# Tuning a nanobody against a tick prefoldin subunit

The target is probable prefoldin subunit 6 from Ixodidae.

Target sequence: MEALRKTLMQEVEKYKALQKDFQKAYSLRHKLDTQLNENTVVKEELDLLGPDAGVYKLIGPVLVKQDHEEARENVDKRLEYISTELKRHDSLLGELEKKQDAQRDIIRKLEQQIQQSKTK

Starting nanobody, numbered sequentially rather than by an antibody scheme: DVQLVESGGGLVQAGGSLRVSCAASGRYLSKFAMGWFRQAPGKEREFVAAIQSGGGGTYYADSVKGRFTISRDSAKNTVYLQMNSLKPEDTAVYYCAAVYYVSGRSAYNEDYYNYWGQGTQVTVSS

Co-folded model of the target and the binder:
């Protein structure tokens, strides 16, 4: 009886840790999604300028004309990086959901064992 | 997770038309770039077409330009590939794929896509 209750409490603590890990990963994913949206707007603005429009970058107090294709390429690379990170976080969230489900099953079985011990 | 299900495949005669669909389950499909790839028997899977998230640009393999059109239904989480002037060499299993962003370089590369459907068979008879 006491050994089963101690084991149950240990498994509950593991479940709480998984929930905390999920919340942390979800928060980081939200930040990446915000960055994706922000940089997508930048890309759309660059695409609207057309091939002949000037693109400038501020370096200190001086505006420096940028290669239009290089500016687009840099934003594309940034967006591709964010997309890769979102994929990584989606995989992590999925893994954590599976671990949480498995941990709930362990806890349910232990609760059943404790209940059966009380009736017998 | 995001799940993609293709449909609309079948048998059609050369010169005919067919529309295949990809339905997504999930909350954020409108933020995905979507691609169509195909694999003929004994060949490697190849790029067909892609559409950027939201309402951005489209990309096509040279072999399908002018014949195929990729589109998106914002009211349904569905992406379409309209295939016109079909040829026997278009016979393949057509796969839908999703990723958060593509560029002119990454749209063609299947390794950049996160999620894949199971495929739908398209057969073009002569």
């Amino acid at each position: 009886m006491e050994a089963l209750r101690k084991t149950l409490m240990q498994e509950v603590e593991k479940y709480k840790a998984l929930q905390k890990d999920f919340q942390k990963a979800y928060s980081l994913r939200h930040k990446l999604d915000t960055q994706l949206n922000e940089n997508t707007v930048v890309k759309e603005e660059l695409d609207l300028l057309g091939p002949d429009a000037g693109v400038y970058k501020l370096i200190g107090p001086v505006l420096v004309k940028q290669d239009h294709e290089e500016a687009r390429e840099n934003v594309d690379k940034r967006l591709e990086y964010i997309s890769t990170e979102l994929k990584r976080h989606d995989s992590l969230l999925g893994e954590l959901e599976k671990k949480q489900d498995a941990q709930r099953d362990i806890i349910r079985k232990l609760e059943q064992q404790i209940q059966q011990s009380k009736t017998k | 997770d995001v799940q993609l299900v293709e449909s609309g495949g079948g048998l059609v005669q050369a010169g005919g038309s067919l529309r295949v669909s990809c339905a997504a389950s999930g909350r954020y499909l409108s933020k995905f770039a979507m691609g169509w790839f195909r694999q003929a028997p004994g060949k490697e899977r190849e790029f067909v077409a892609a559409i950027q998230s939201g309402g951005g640009g489209t990309y096509y393999a040279d072999s399908v330009k002018g014949r195929f059109t990729i589109s998106r239904d914002s009211a349904k989480n569905t992406v379409y590939l309209q295939m016109n002037s079909l040829k026997p060499e278009d016979t393949a299993v057509y796969y839908c794929a999703a990723v958060y962003y593509v560029s002119g370089r990454s749209a063609y590369n299947e390794d950049y896509y996160n999620y894949w459907g199971q495929g739908t068979q398209v057969t073009v008879s002569s």

Every structure here is computed, and every verdict on binding is a prediction drawn from a modelled interface, not a measurement.

## CDR3 and the target's helices

What happens when Y100H puts histidine into the nanobody's CDR3 loop?

Prediction: Computed binding goes down. Tyr100 hydrogen-bonds to target Arg29 and Asp90 and rests against Leu36, Ser83 and Leu86. Histidine keeps the contacts with Ser83 and Leu86 but loses the rest, probably because its smaller ring cannot reach as far. The binder's Tyr101 also loses its hydrogen bond to target Lys43.

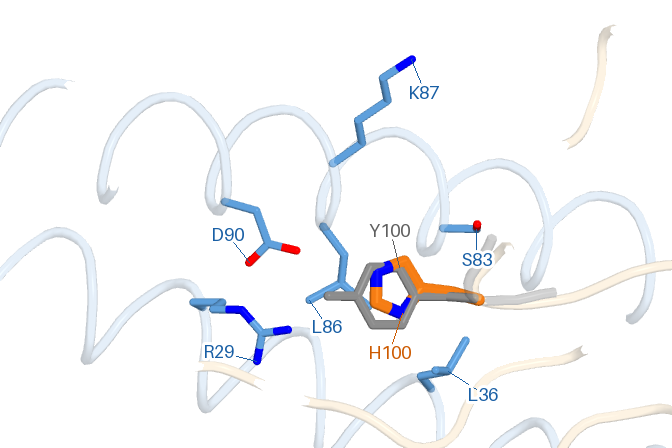
Y100H, with the old side chain gray, the new one orange, and target residues including Arg29, Leu36 and Asp90 blue. Only one of the repeated predictions is pictured each time, with dashes for its possible hydrogen bonds; the text counts only contacts that most of the models share.

How does the starting design respond to S103P together with R105Y?

Prediction: It is far less likely to bind, by the model. In CDR3, Ser103 lies against target Asp76 and hydrogen-bonds to Glu80, while binder Arg105 forms a salt bridge with target Glu73. The variant cannot be placed reliably. Removing a hydrogen-bond donor and a positive charge plausibly suits this acidic patch poorly, though neither mutation can be blamed alone.

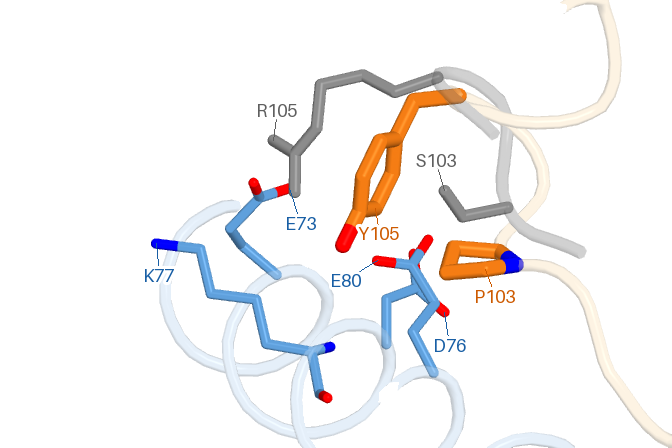
S103P and R105Y laid onto the earlier pose, beside target Glu73, Asp76 and Glu80.

What does Y101N do in the same loop?

Prediction: It brings a large predicted loss. Tyr101 lies across target Asp76, Leu79 and Glu80, hydrogen-bonding to Lys43 and Asp76 and, through the backbone, to Ser83. With asparagine, no dependable binding position emerges. The new side chain is polar but probably too short to fill the same space.

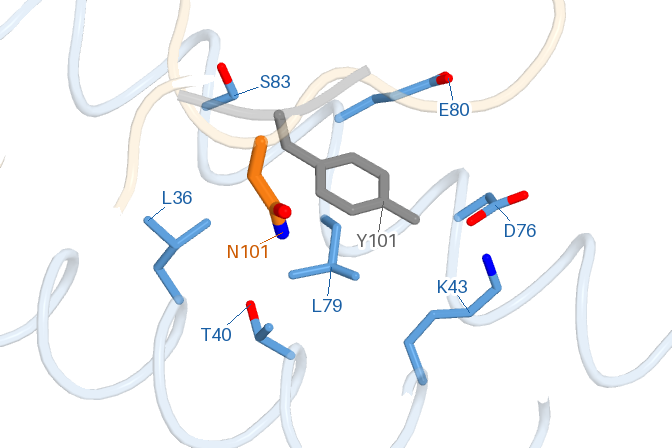
Y101N overlaid on the earlier pose, with target Lys43, Asp76, Leu79 and Glu80.

What follows from adding a positive charge to CDR3 with S106R?

Prediction: Computed binding stays about level. Ser106 only grazes target Glu80, whereas arginine settles against it and forms a salt bridge. The cost of ordering a flexible side chain and stripping its water may cancel the benefit. The mutation is not kept.

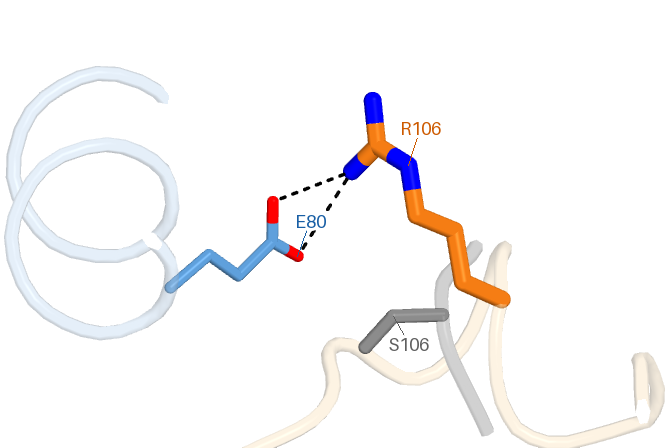
S106R next to target Glu80.

How do the CDR3 mutations R105K and Y113D fare together?

Prediction: The modelled interface deteriorates sharply. Binder Arg105 pairs with target Glu73, and binder Tyr113 just brushes target Lys87; the variant's contacts are too uncertain to read. Lysine preserves the charge with a different reach, while aspartate trades a ring for a negative charge. Either change could be responsible.

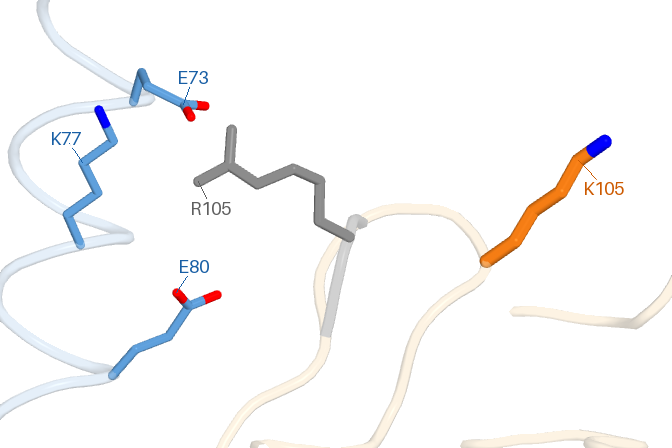
R105K laid onto the earlier pose, near target Glu73, Lys77 and Glu80.

And what if CDR3 takes D111S and N114K?

Prediction: The nanobody is predicted to bind more weakly. Its Asn114 leans on target Lys87, which its Asp111 hardly reaches. The variant has no trustworthy placement. Removing an acid and adding a lysine near Lys87 may create repulsion, but this step does not separate the mutations.

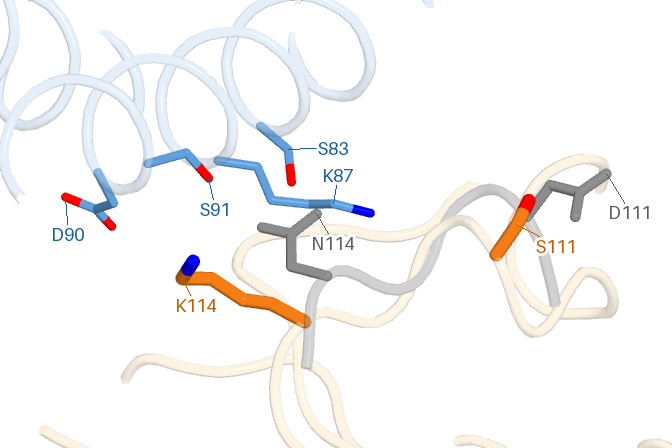
D111S and N114K with target Ser83, Lys87, Asp90 and Ser91.

## CDR2 and target Glu44

Still working from the starting design, what does G54S change?

Prediction: There is a predicted gain. Binder Gly54 has no lasting contact with the target, but serine hydrogen-bonds to target Glu44. A small hydroxyl suits a carboxylate and appears to give CDR2 a foothold with little added bulk. This variant becomes the best design so far.

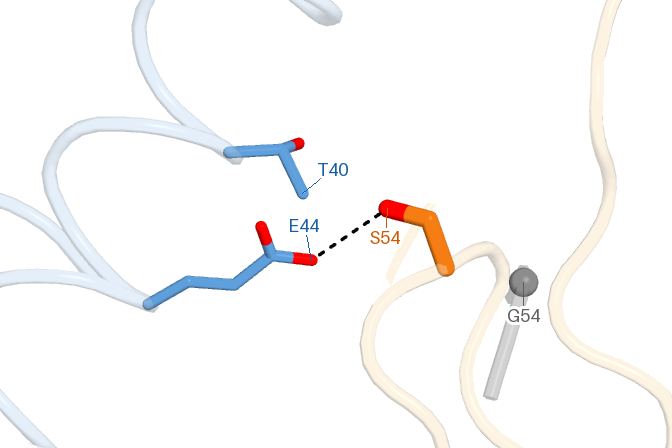
G54S beside target Thr40 and Glu44.

## The CDR3 tyrosines

With Ser54 in place, what comes of Y100R plus Y115S?

Prediction: Computed binding falls. Arg100 forms a salt bridge with target Asp33 and a hydrogen bond to Asn37, but gives up tyrosine's bonds to Arg29 and Asp90 and brings its positive charge close to Arg29. Binder Ser115 loses Tyr115's packing against target Lys87 and its bond to Asp90.

The nanobody also shifts, gaining CDR3 contacts with target Glu73, Glu80 and Lys87 while losing CDR1 contacts with Tyr26 and Asp33. The new interactions apparently fail to repay what the combined mutations remove, and neither mutation is kept.

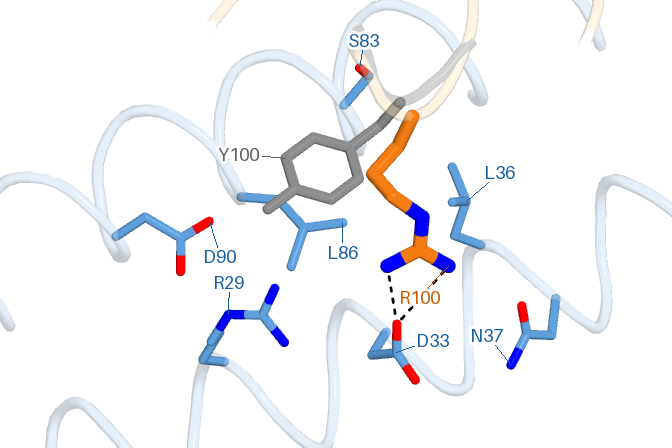
Y100R among target Arg29, Asp33, Asn37 and Asp90.

What is the effect of Y101F, which removes a hydroxyl?

Prediction: The design is predicted to bind much more weakly. In the best design so far, Tyr101 hydrogen-bonds to target Asp76 and presses against Asp76 and Leu79. Phenylalanine retains the ring, yet the model finds no convincing placement. Taken with Y101N, this suggests that the site needs a polar tip held at tyrosine's full reach.

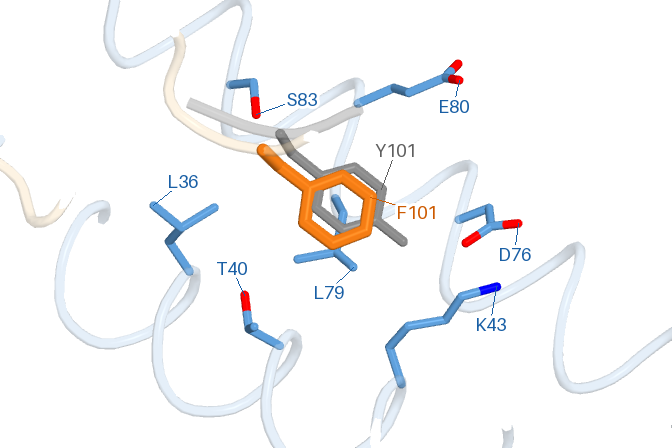
Y101F with target Lys43, Asp76 and Leu79.

How does a branched hydrocarbon side chain, introduced by Y100I, compare?

Prediction: Computed binding drops steeply. Isoleucine could in principle suit target Leu36 and Leu86, but it cannot reproduce Tyr100's hydrogen bonds to Arg29 and Asp90, and the complex becomes uncertain. The replacements tried here all fit the idea that this site favors a long aromatic side chain with a hydroxyl.

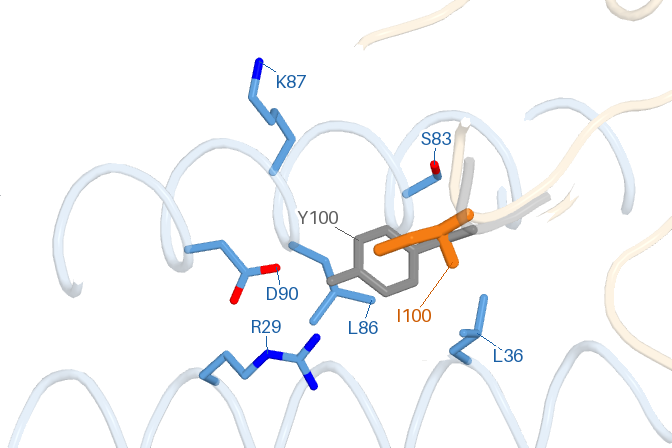
Y100I with target Arg29, Leu36, Leu86 and Asp90.

## CDR1 and further CDR3 positions

What happens when Y28F removes a hydroxyl in CDR1?

Prediction: The design is about as likely to bind as before, by the model. Tyr28 sits against target Tyr26, while phenylalanine sits against target Arg29. This position seems to offer packing that either ring can supply. The design retains Tyr28.

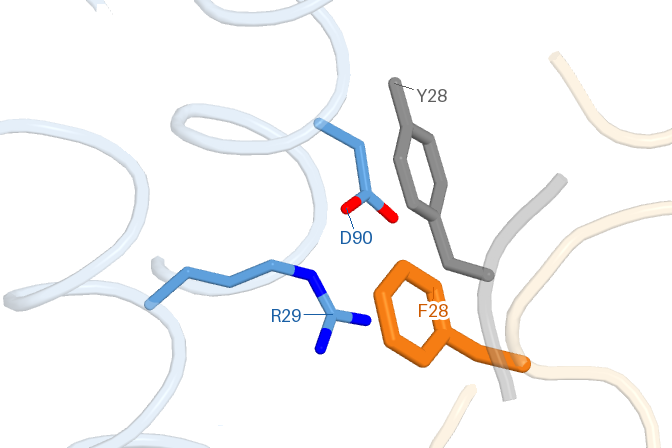
Y28F, with the old binder laid onto the new pose, near target Arg29 and Asp90.

Where does G104R in CDR3 take the design?

Prediction: Computed binding goes up. Neither glycine nor arginine touches the target consistently, so the contacts do not explain the result. Longer-range attraction to the target's acidic residues is one possibility. Arg104 joins Ser54 in the best design so far.

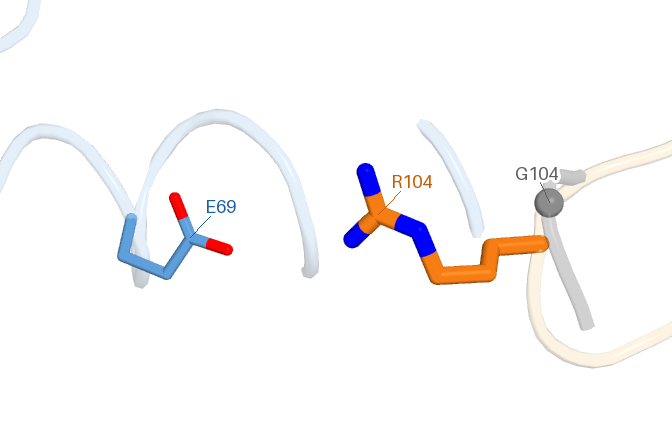
G104R with target Glu69.

What does M34F do in CDR1?

Prediction: Predicted binding is essentially unchanged. Neither side chain engages the target steadily. Elsewhere, binder Lys31 gains a hydrogen bond to target Asn37, and binder Tyr101 gains bonds to target Lys43 and Ser83. Meanwhile the binder's Ser54, Tyr100 and Tyr115 lose contacts with target Glu44, Leu36 and Asp90, respectively. These indirect changes may offset each other, and Met34 stays.

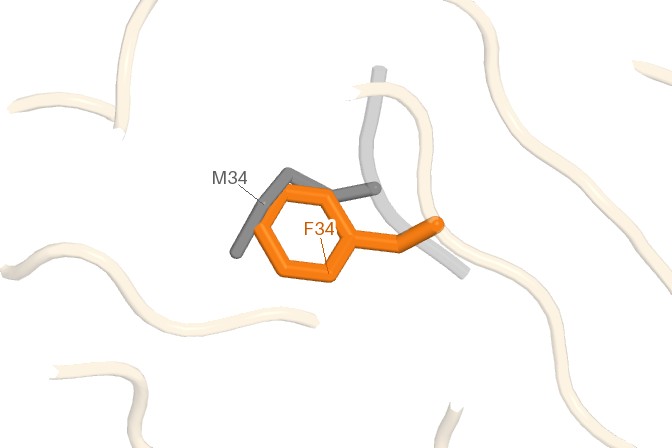
M34F, with no target residue close enough to draw.

How does R27H in CDR1 combine with Y101I in CDR3?

Prediction: The result is a large predicted loss. Binder Arg27 forms a salt bridge with target Glu97, which a shorter, mostly neutral histidine is unlikely to maintain. Isoleucine lacks the ring and hydroxyl that Tyr101 presents to target Leu79 and Asp76. The variant cannot be positioned with confidence. This agrees with the other steps at position 101, although R27H may contribute too.

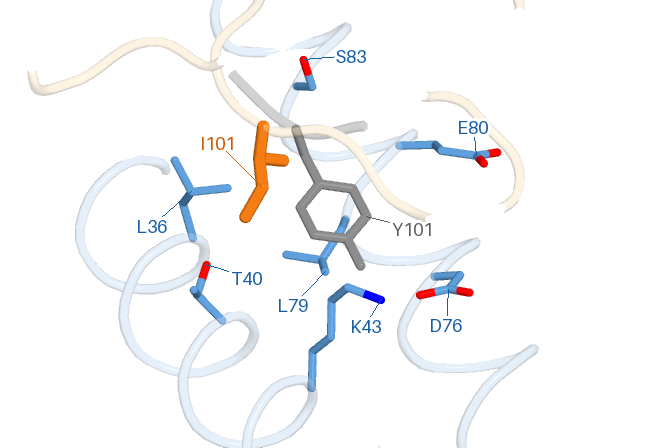
Y101I with target Lys43, Asp76, Leu79 and Glu80.

What about L29P in CDR1 together with Y112K in CDR3?

Prediction: The nanobody is predicted to bind more tightly. Its Leu29 has no persistent target contact, and proline only skims target Asp33. At binder position 112, neither tyrosine nor lysine has a regular target partner. The contacts therefore explain little. Proline might stiffen CDR1, or lysine might improve the charge balance, but their effects are not separated. Both mutations are carried forward.

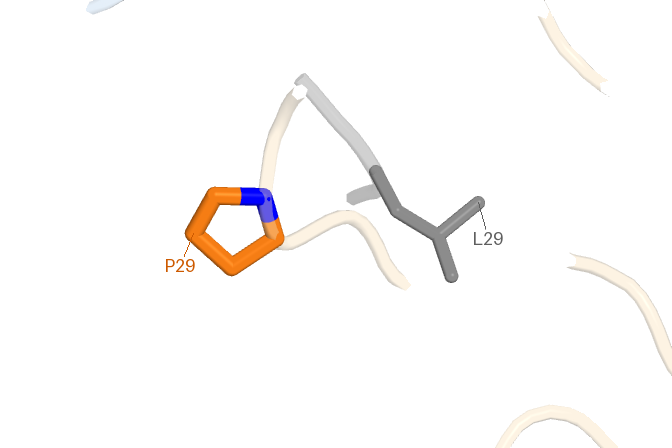
L29P, with no target residue near enough to show.

## What this target wants from a binder

The best design overall carries L29P, G54S, G104R and Y112K. By the model it is far more likely to bind than the starting nanobody, though confidence in its interface is moderate.

Final sequence: DVQLVESGGGLVQAGGSLRVSCAASGRYPSKFAMGWFRQAPGKEREFVAAIQSSGGGTYYADSVKGRFTISRDSAKNTVYLQMNSLKPEDTAVYYCAAVYYVSRRSAYNEDKYNYWGQGTQVTVSS

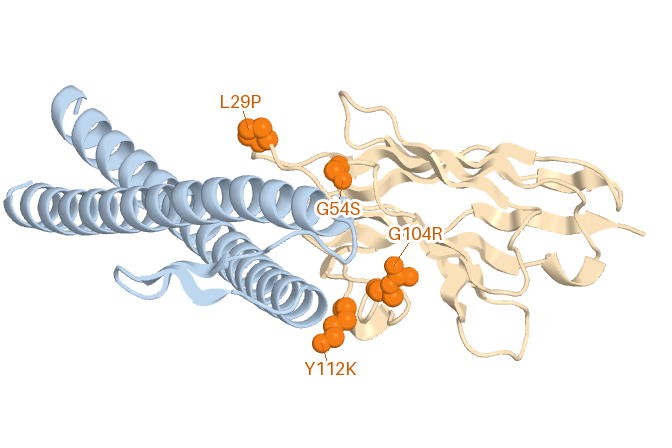
The final complex, with the target pale blue, the binder pale orange and the side chains that differ from the start as orange spheres.

The predictions favor tyrosine at binder positions 100 and 101, where a ring can cover target leucines while a hydroxyl reaches charged residues. Tyr100 links target Arg29 and Asp90 beside Leu36 and Leu86, and Tyr101 meets target Asp76 beside Leu79.

Around this core, the favored design offers hydroxyls and positive charges to the target's acids: Ser54 to Glu44, Ser103 to Glu80, Arg105 to Glu73 and Glu80, Tyr115 to Asp90, and Arg27 to Glu97. Binder Asn114 and Tyr115 also rest on target Lys87. Of these positions, only 54 is tested alone. Binder position 28 accepts tyrosine or phenylalanine. The binder's Arg104, and its Pro29 with Lys112, are favored without a clear explanation from contacts.

The predictions argue against replacing either central tyrosine, even with phenylalanine at 101. More tentatively, they discourage placing positive charge beside target Arg29 or Lys87, or disturbing the residues that face target Glu73 and Glu80. An added salt bridge, as at binder position 106, does not by itself ensure a predicted gain.